# Fitting a minibinder to the methyltransferase NoeI

The target is the 2-O-methyltransferase NoeI from Fundidesulfovibrio, or possibly one domain of it.

Target sequence: MRTIPWTVHRHTPPLERLARLIPCARFVVDGGAHKGRTVERFLDAWPTARVLAYEPQPRLARKLAKRFAHNESVQVRQAALGSATGRLELNVLERPTCSSLLCPSGIREKHVGKSLELTERVEVDIVRLDAETADAPDILKLDLQGYELEALRGAQLLLPRVAAVLCEVSFTPLYQGQPLAWDLADWMATQGFRLEALYDPWTCPDGSMPSADALFLHD

Starting minibinder, 90 residues: MTTSERIRLAVIIERLLTRALNRAESEAELEEALAALERVLASLGVRVRMSPDGDDVEISGVGSQYALAAALTDEQMDEFERRVRAYLRR

Folding the sequences together gives this model.
Amino acid sequence: MRTIPWTVHRHTPPLERLARLIPCARFVVDGGAHKGRTVERFLDAWPTARVLAYEPQPRLARKLAKRFAHNESVQVRQAALGSATGRLELNVLERPTCSSLLCPSGIREKHVGKSLELTERVEVDIVRLDAETADAPDILKLDLQGYELEALRGAQLLLPRVAAVLCEVSFTPLYQGQPLAWDLADWMATQGFRLEALYDPWTCPDGSMPSADALFLHD
Amino acid sequence: MTTSERIRLAVIIERLLTRALNRAESEAELEEALAALERVLASLGVRVRMSPDGDDVEISGVGSQYALAAALTDEQMDEFERRVRAYLRR
């Protein structure tokens, strides 16, 4: 009889678990920093770590840079992580945290119960993490609203030296063409990472679960 | 069992747990619903253990039964949910 145990952590933030697994992280990349709450949580968990934060939206990136201007350990880049250097249009939605390089599918609106209309398109810089730094982060955090696999491909040369990837995954296509959780997990396995667990699932009143955070650890 | 199959099973289980939490009007109703869910899942060779605070859900089972459960389409998932609900009512 074969047993295949693993866990879904419904309410435990993944950073608490990650801080226990990697107590001495020195370099962390936040690939979707938005307003900087995750950057603050990294600094709380690893007070001496260097943080490289990416935020493609110009106004948010400027606010983020101002917020951390007095902290020399935090560097802010106005760019999105992806698989190729260039420029692409970001679809900015009424809820800015849902903005994406991909087009919305309409499925998120079904679950939220209201329209999440496109307010504008903004041209943003795309960079490869491989081209941004020779040092691999101990922890790579990605919340890119569907662009996570592209960002991971752009970091492929660094991944052998990355200890952990914390990545938002979707179980239904919230964005057109979005790779799903199993697509990311299969790809991460080819890169030597195993799925440790799922965290903080978004659960809807009808019982559906559109997304969660996935923690991948290097074998 | 592949990681993909484990994820698909986790989505099914979380959907069922969320529905039980949303429908229960008392702690006793919740415990009864969870016990019935555990029995139905056990009949499929899936073991679910929830921590006392409800924060952790551990999922295990026989790989061939996992693969069957994890391959459910949306329509088959709806039918599975109907059967679980009927069982929970006795």

The site spans the target's N-terminal segment, including a strand from W6 to H9, and a region further along the chain. That region comprises F171, a helix bearing W182 and D186, strand residues around L195, and a loop from T203 to M209.

All structures and outcomes here are computed from models of the interface, not measured. Each candidate is made from the incumbent, the best design so far, and compared with it. Mutations always refer to the binder.

## 1. R8I and T18G

R8I with T18G is likely a setback. In the binder's first helix, one mutation removes a positive charge and the other introduces glycine, which tends to loosen helices. Neither this candidate nor the starting design is placed reliably on the target, so contacts cannot explain the result.

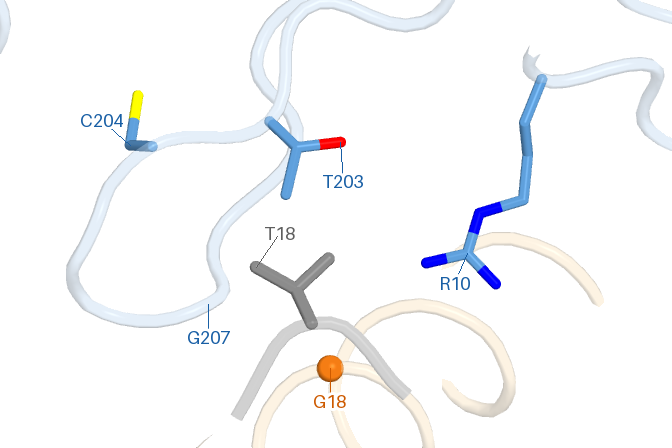
T18G is shown near target R10, T203 and G207, with the old side chain gray, the new one orange and target residues blue. Throughout, dashed lines are the polar contacts of just the one model drawn; the discussion ignores those that don't recur across predictions.

## 2. I7E and Y66V

Due to I7E and Y66V, the predicted interaction is undermined. A hydrophobic side chain in the first helix becomes acidic, and the third helix loses an aromatic ring. The loss of nonpolar surface may matter, but the binding geometry remains uncertain.

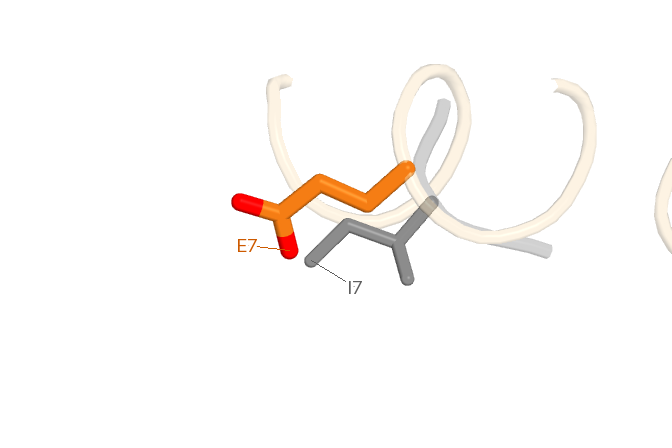
I7E is shown with the old binder laid onto the new pose and no target residue close enough to draw.

## 3. M1R, E14S, T18V and V62L

Here is the call for M1R, E14S, T18V and V62L: predicted binding is down. The first two make the binder more positive, while the others add nonpolar character to the first helix and a loop. No dependable interface emerges.

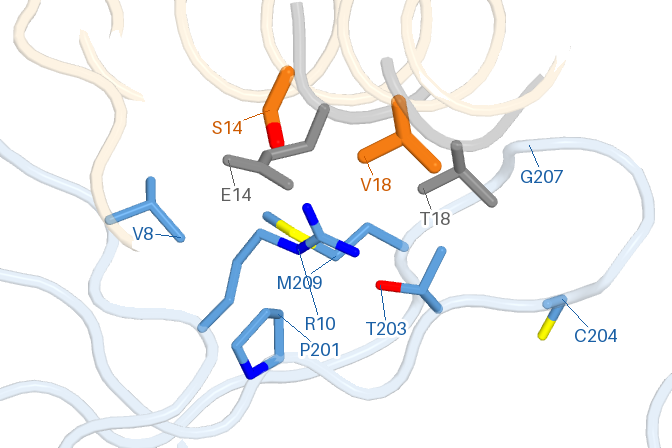
E14S and T18V are shown with target V8, R10, G207 and M209.

## 4. R6F and I7W

The interaction between the target and the R6F/I7W variant is predicted to suffer. Neighboring positions in the first helix become aromatic. Such rings offer ample surface to bury, yet they do not settle the binder into a definite orientation.

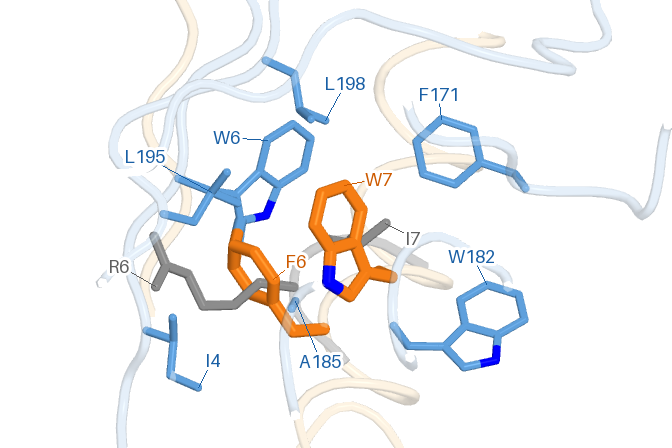
R6F and I7W are shown with target W6, F171, W182 and L195.

## 5. R6L, E14D, R15Y and S51H

Swapped into the incumbent, R6L, E14D, R15Y and S51H impair modelled binding. The first helix gives up two arginines and shortens an acid, while a loop gains histidine. The placement is again too uncertain to suggest a cause.

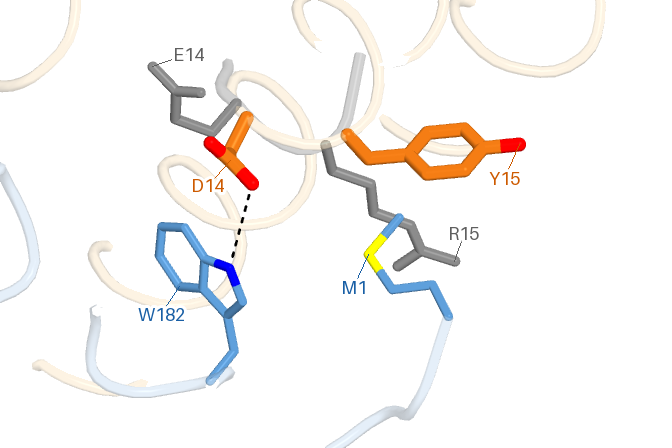
E14D and R15Y are shown with target M1 and W182, the old binder laid onto the new pose.

## 6. R8L, T18V, E58R and S60T

The combination of R8L, T18V, E58R and S60T is likely a step backward. The first helix becomes more hydrophobic, and the second strand receives a charge reversal and a branched side chain. There are still no trustworthy contacts, and the starting design remains the incumbent.

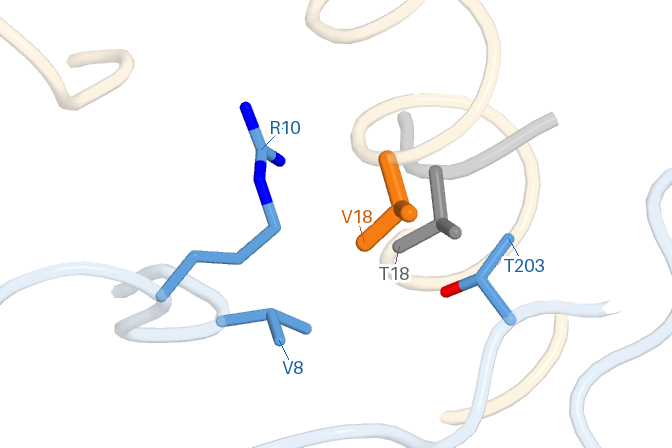
T18V is shown with target V8, R10 and T203, the old binder laid onto the new pose.

## 7. T3D and L21M

Due to T3D and L21M, the predicted interaction is greatly reinforced. The binder now takes a definite position. Its D3, at the start of the first helix, rests against target R194 and L195 and hydrogen-bonds to the L195 backbone. Binder M21, further along the helix, only grazes target R10.

A short carboxylate is well suited to accepting a backbone hydrogen bond, and aspartate often stabilizes the beginning of a helix. D3 is therefore the more plausible contributor, although neither mutation is tested alone. This candidate becomes the incumbent.

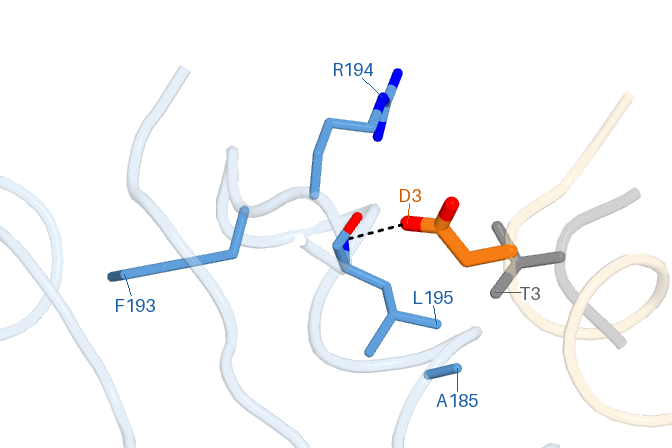
T3D is shown with target A185, F193, R194 and L195.

## 8. D3E and R6A

For D3E with R6A, the call is that predicted binding is sharply down. In the incumbent, binder D3 and R6 both hydrogen-bond to the backbone of target L195, and R6 also lies against target W6. Glutamate keeps the charge but lengthens the reach, while alanine removes the arginine's polar tip and most of its surface. The candidate has no reliable placement, perhaps because the hold on that backbone is disturbed.

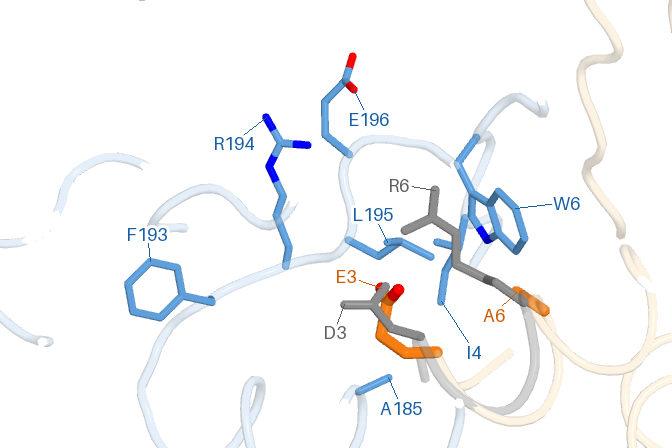
D3E and R6A are shown with target W6, R194 and L195.

## 9. R8Y and E58W

The modelled interaction between the target and the R8Y/E58W variant suffers badly. Beforehand, binder R8 leans on target W182, and binder E58 meets target P5. Afterward, the complex is poorly defined. Rigid rings may fit these surfaces less readily than flexible, charged chains, though either mutation could be responsible.

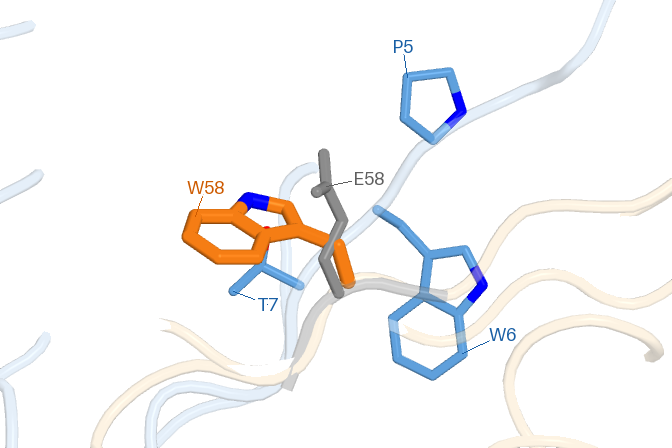
E58W is shown with target P5, W6 and T7.

## 10. S4R and I7N

Introduced into the incumbent, S4R and I7N severely impair predicted binding. Binder S4 sits against target W182 and hydrogen-bonds to D186, while binder I7 nestles among target F171, A181, W182 and L195. Arginine may crowd the serine's space, and asparagine would put a polar amide in a hydrophobic pocket. With both present, the binder loses its defined position.

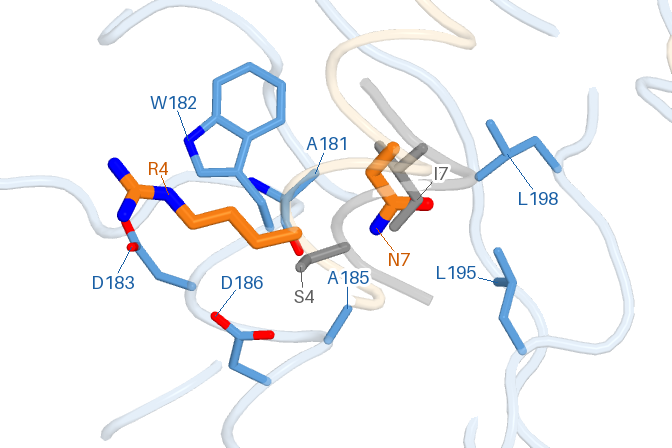
I7N and S4R are shown with target A181, W182, D186 and L195, the variant laid onto the earlier design's pose.

## 11. D3F, D55H, V57L and Y66L

Together, D3F, D55H, V57L and Y66L are likely a major setback. Binder F3 contacts target A189, R194 and L195, but its ring cannot make the aspartate's hydrogen bond.

The other mutated positions change little. Binder H55 and L57 keep their backbone bonds to target R10 and V8, respectively, and L66 skims target I4 as the tyrosine does. Binder M50 and G54 even gain contacts with target R10. The missing bond at position 3 is thus the leading suspect, though it is not isolated.

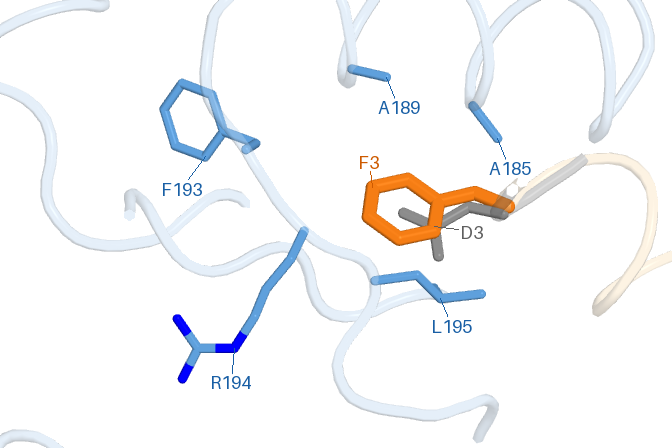
D3F is shown with target A189, R194 and L195.

## 12. D3F and R19H

Due to D3F and R19H, the computed interaction is deeply undermined. The incumbent's R19 only brushes target D206 and G207, whereas its D3 bonds to the backbone of target L195. This time no convincing arrangement survives. A second large loss involving D3F strengthens the inference that hydrophobic bulk cannot replace the aspartate.

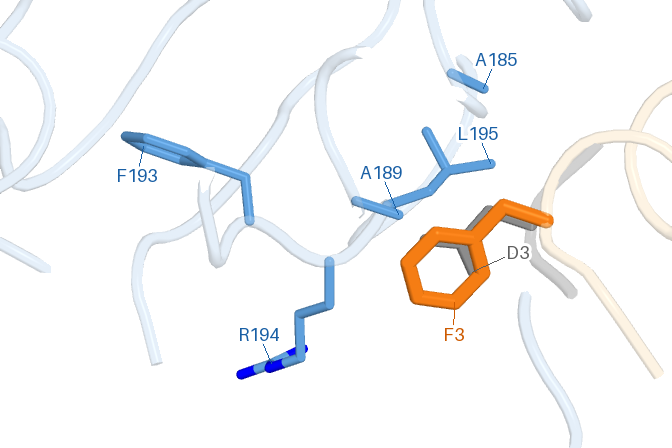
D3F is shown with target A185, A189, F193, R194 and L195.

## 13. T18L, G61W, V62Y and Y66W

The call for T18L, G61W, V62Y and Y66W is that predicted binding is down. Binder L18 keeps the contact with target G207 and adds T203. Binder W61 reaches target W6, where glycine only skirts the target's N-terminus, and binder D56 gains a hydrogen bond to the backbone of target R10.

Against this, binder Y62 trades the valine's packing on target M1 for glancing contacts, and W66 loses a faint contact with target I4. These changes do not clearly explain the decline, although the added aromatic bulk may be hard to accommodate.

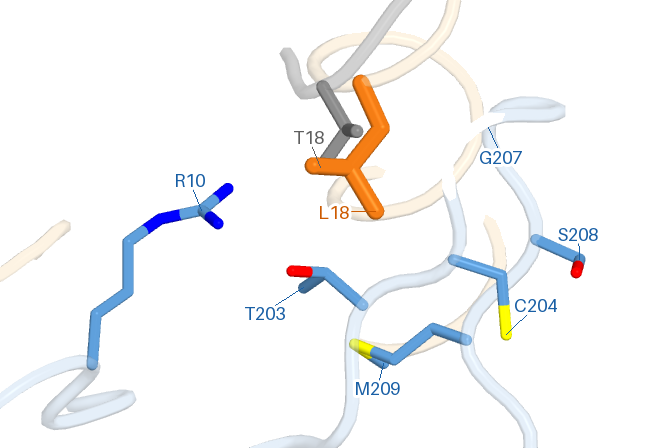
T18L is shown with target R10, T203, G207 and M209.

## 14. G61A and V62T

The interaction between the target and the G61A/V62T variant is predicted to benefit. Binder A61, at the end of the second strand, replaces the glycine's light contacts with a main-chain hydrogen bond to target I4. Binder T62, similar in shape to valine, stays against target M1. Elsewhere, binder D3 loses contact with target R194 but keeps its bond to L195.

Alanine restricts the backbone more than glycine and may help the strand pair, but its effect cannot be separated from the threonine's. Both mutations enter the incumbent.

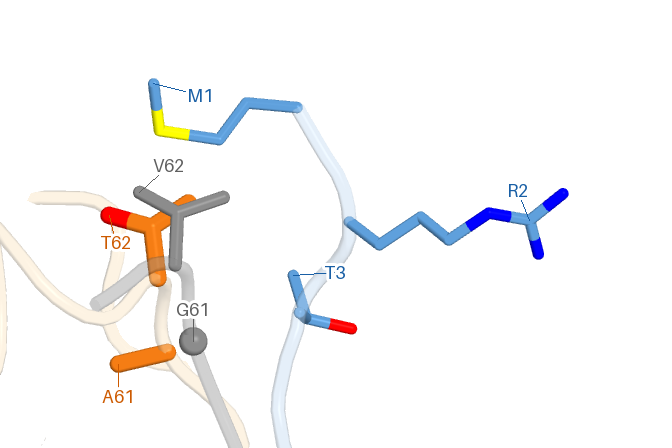
G61A and V62T are shown with target M1, R2 and T3.

## 15. D3E, S4R, R6V and T62G

Swapped into the incumbent, D3E, S4R, R6V and T62G greatly weaken predicted binding. The original residues meet target L195, W182 and D186, W6, and M1, and their replacements leave the binder's position unresolved. D3E and S4R each appear in an earlier large loss, suggesting that the start of the first helix has little tolerance for longer side chains.

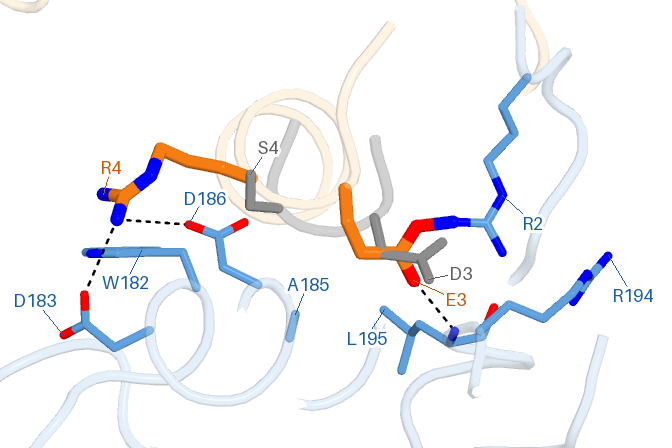
D3E and S4R are shown with target W182, D186, R194 and L195.

## 16. I7L, I12P, E14M and G63P

The set of I7L, I12P, E14M and G63P is likely an improvement. Binder L7 retains the contacts with target F171, A181, W182 and L195 and also reaches L198. Binder M14 gives up a salt bridge with target R10 but lies against that residue, while still touching V8 and M209. Better nonpolar packing is a plausible explanation, though no single mutation can take the credit.

Binder position 12 makes no lasting target contact before or after, and position 63 shifts a marginal contact from target I4 to M1. Proline usually strains helices, so these two mutations may simply be tolerated. The gain comes despite binder M1 and A61 losing their contacts with target I4, and binder V11 parting from target M209. All four mutations are kept.

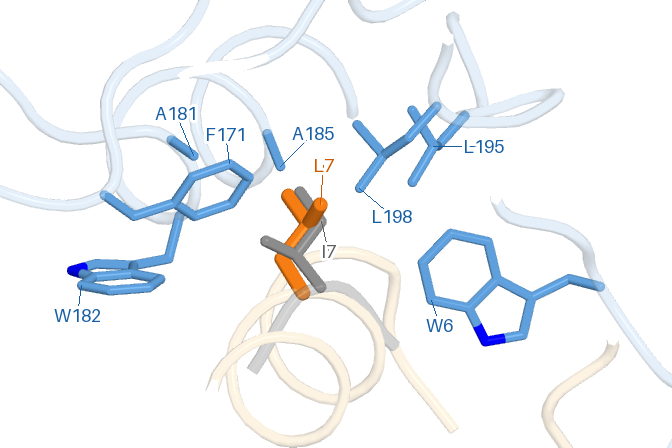
I7L is shown with target F171, A181, W182, L195 and L198.

## The final design

The best design overall carries T3D, I7L, I12P, E14M, L21M, G61A, V62T and G63P. It is predicted to bind far better than the starting design, with a confidently modelled interface.

Final sequence: MTDSERLRLAVPIMRLLTRAMNRAESEAELEEALAALERVLASLGVRVRMSPDGDDVEISATPSQYALAAALTDEQMDEFERRVRAYLRR

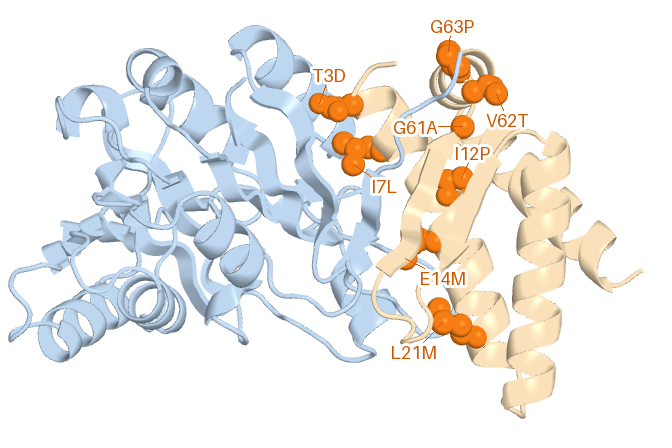
The final complex is shown with the target pale blue, the binder pale orange and the side chains that differ from the start as orange spheres.

## What this target wants from a binder

The predictions favor a helix and a strand working together. At the start of the binder's first helix, they favor aspartate at position 3 to bond with the backbone of target L195, a small residue at 4 beside target W182, and arginine at 6 against target W6. Position 7 appears best suited to an aliphatic side chain, with leucine reaching across the pocket from target F171 to L198. Further along, binder R8 meets target W182, V11 meets target F171, and a flexible, nonpolar M14 spans target V8, R10 and M209. Binder R19 and N22 hydrogen-bond to the backbone of target D206 and P205.

The binder's second strand and preceding loop recognize the target's main chain, with D55, V57 and I59 pairing with target R10, V8 and W6. At the strand's far end, the models prefer compact alanine and threonine at positions 61 and 62.

The predictions disfavor longer or aromatic residues at position 3, arginine at 4, polar residues at 7, and added aromatic bulk at 8, 58, 61 and 62. Each of these preferences is inferred from mutations made in combination.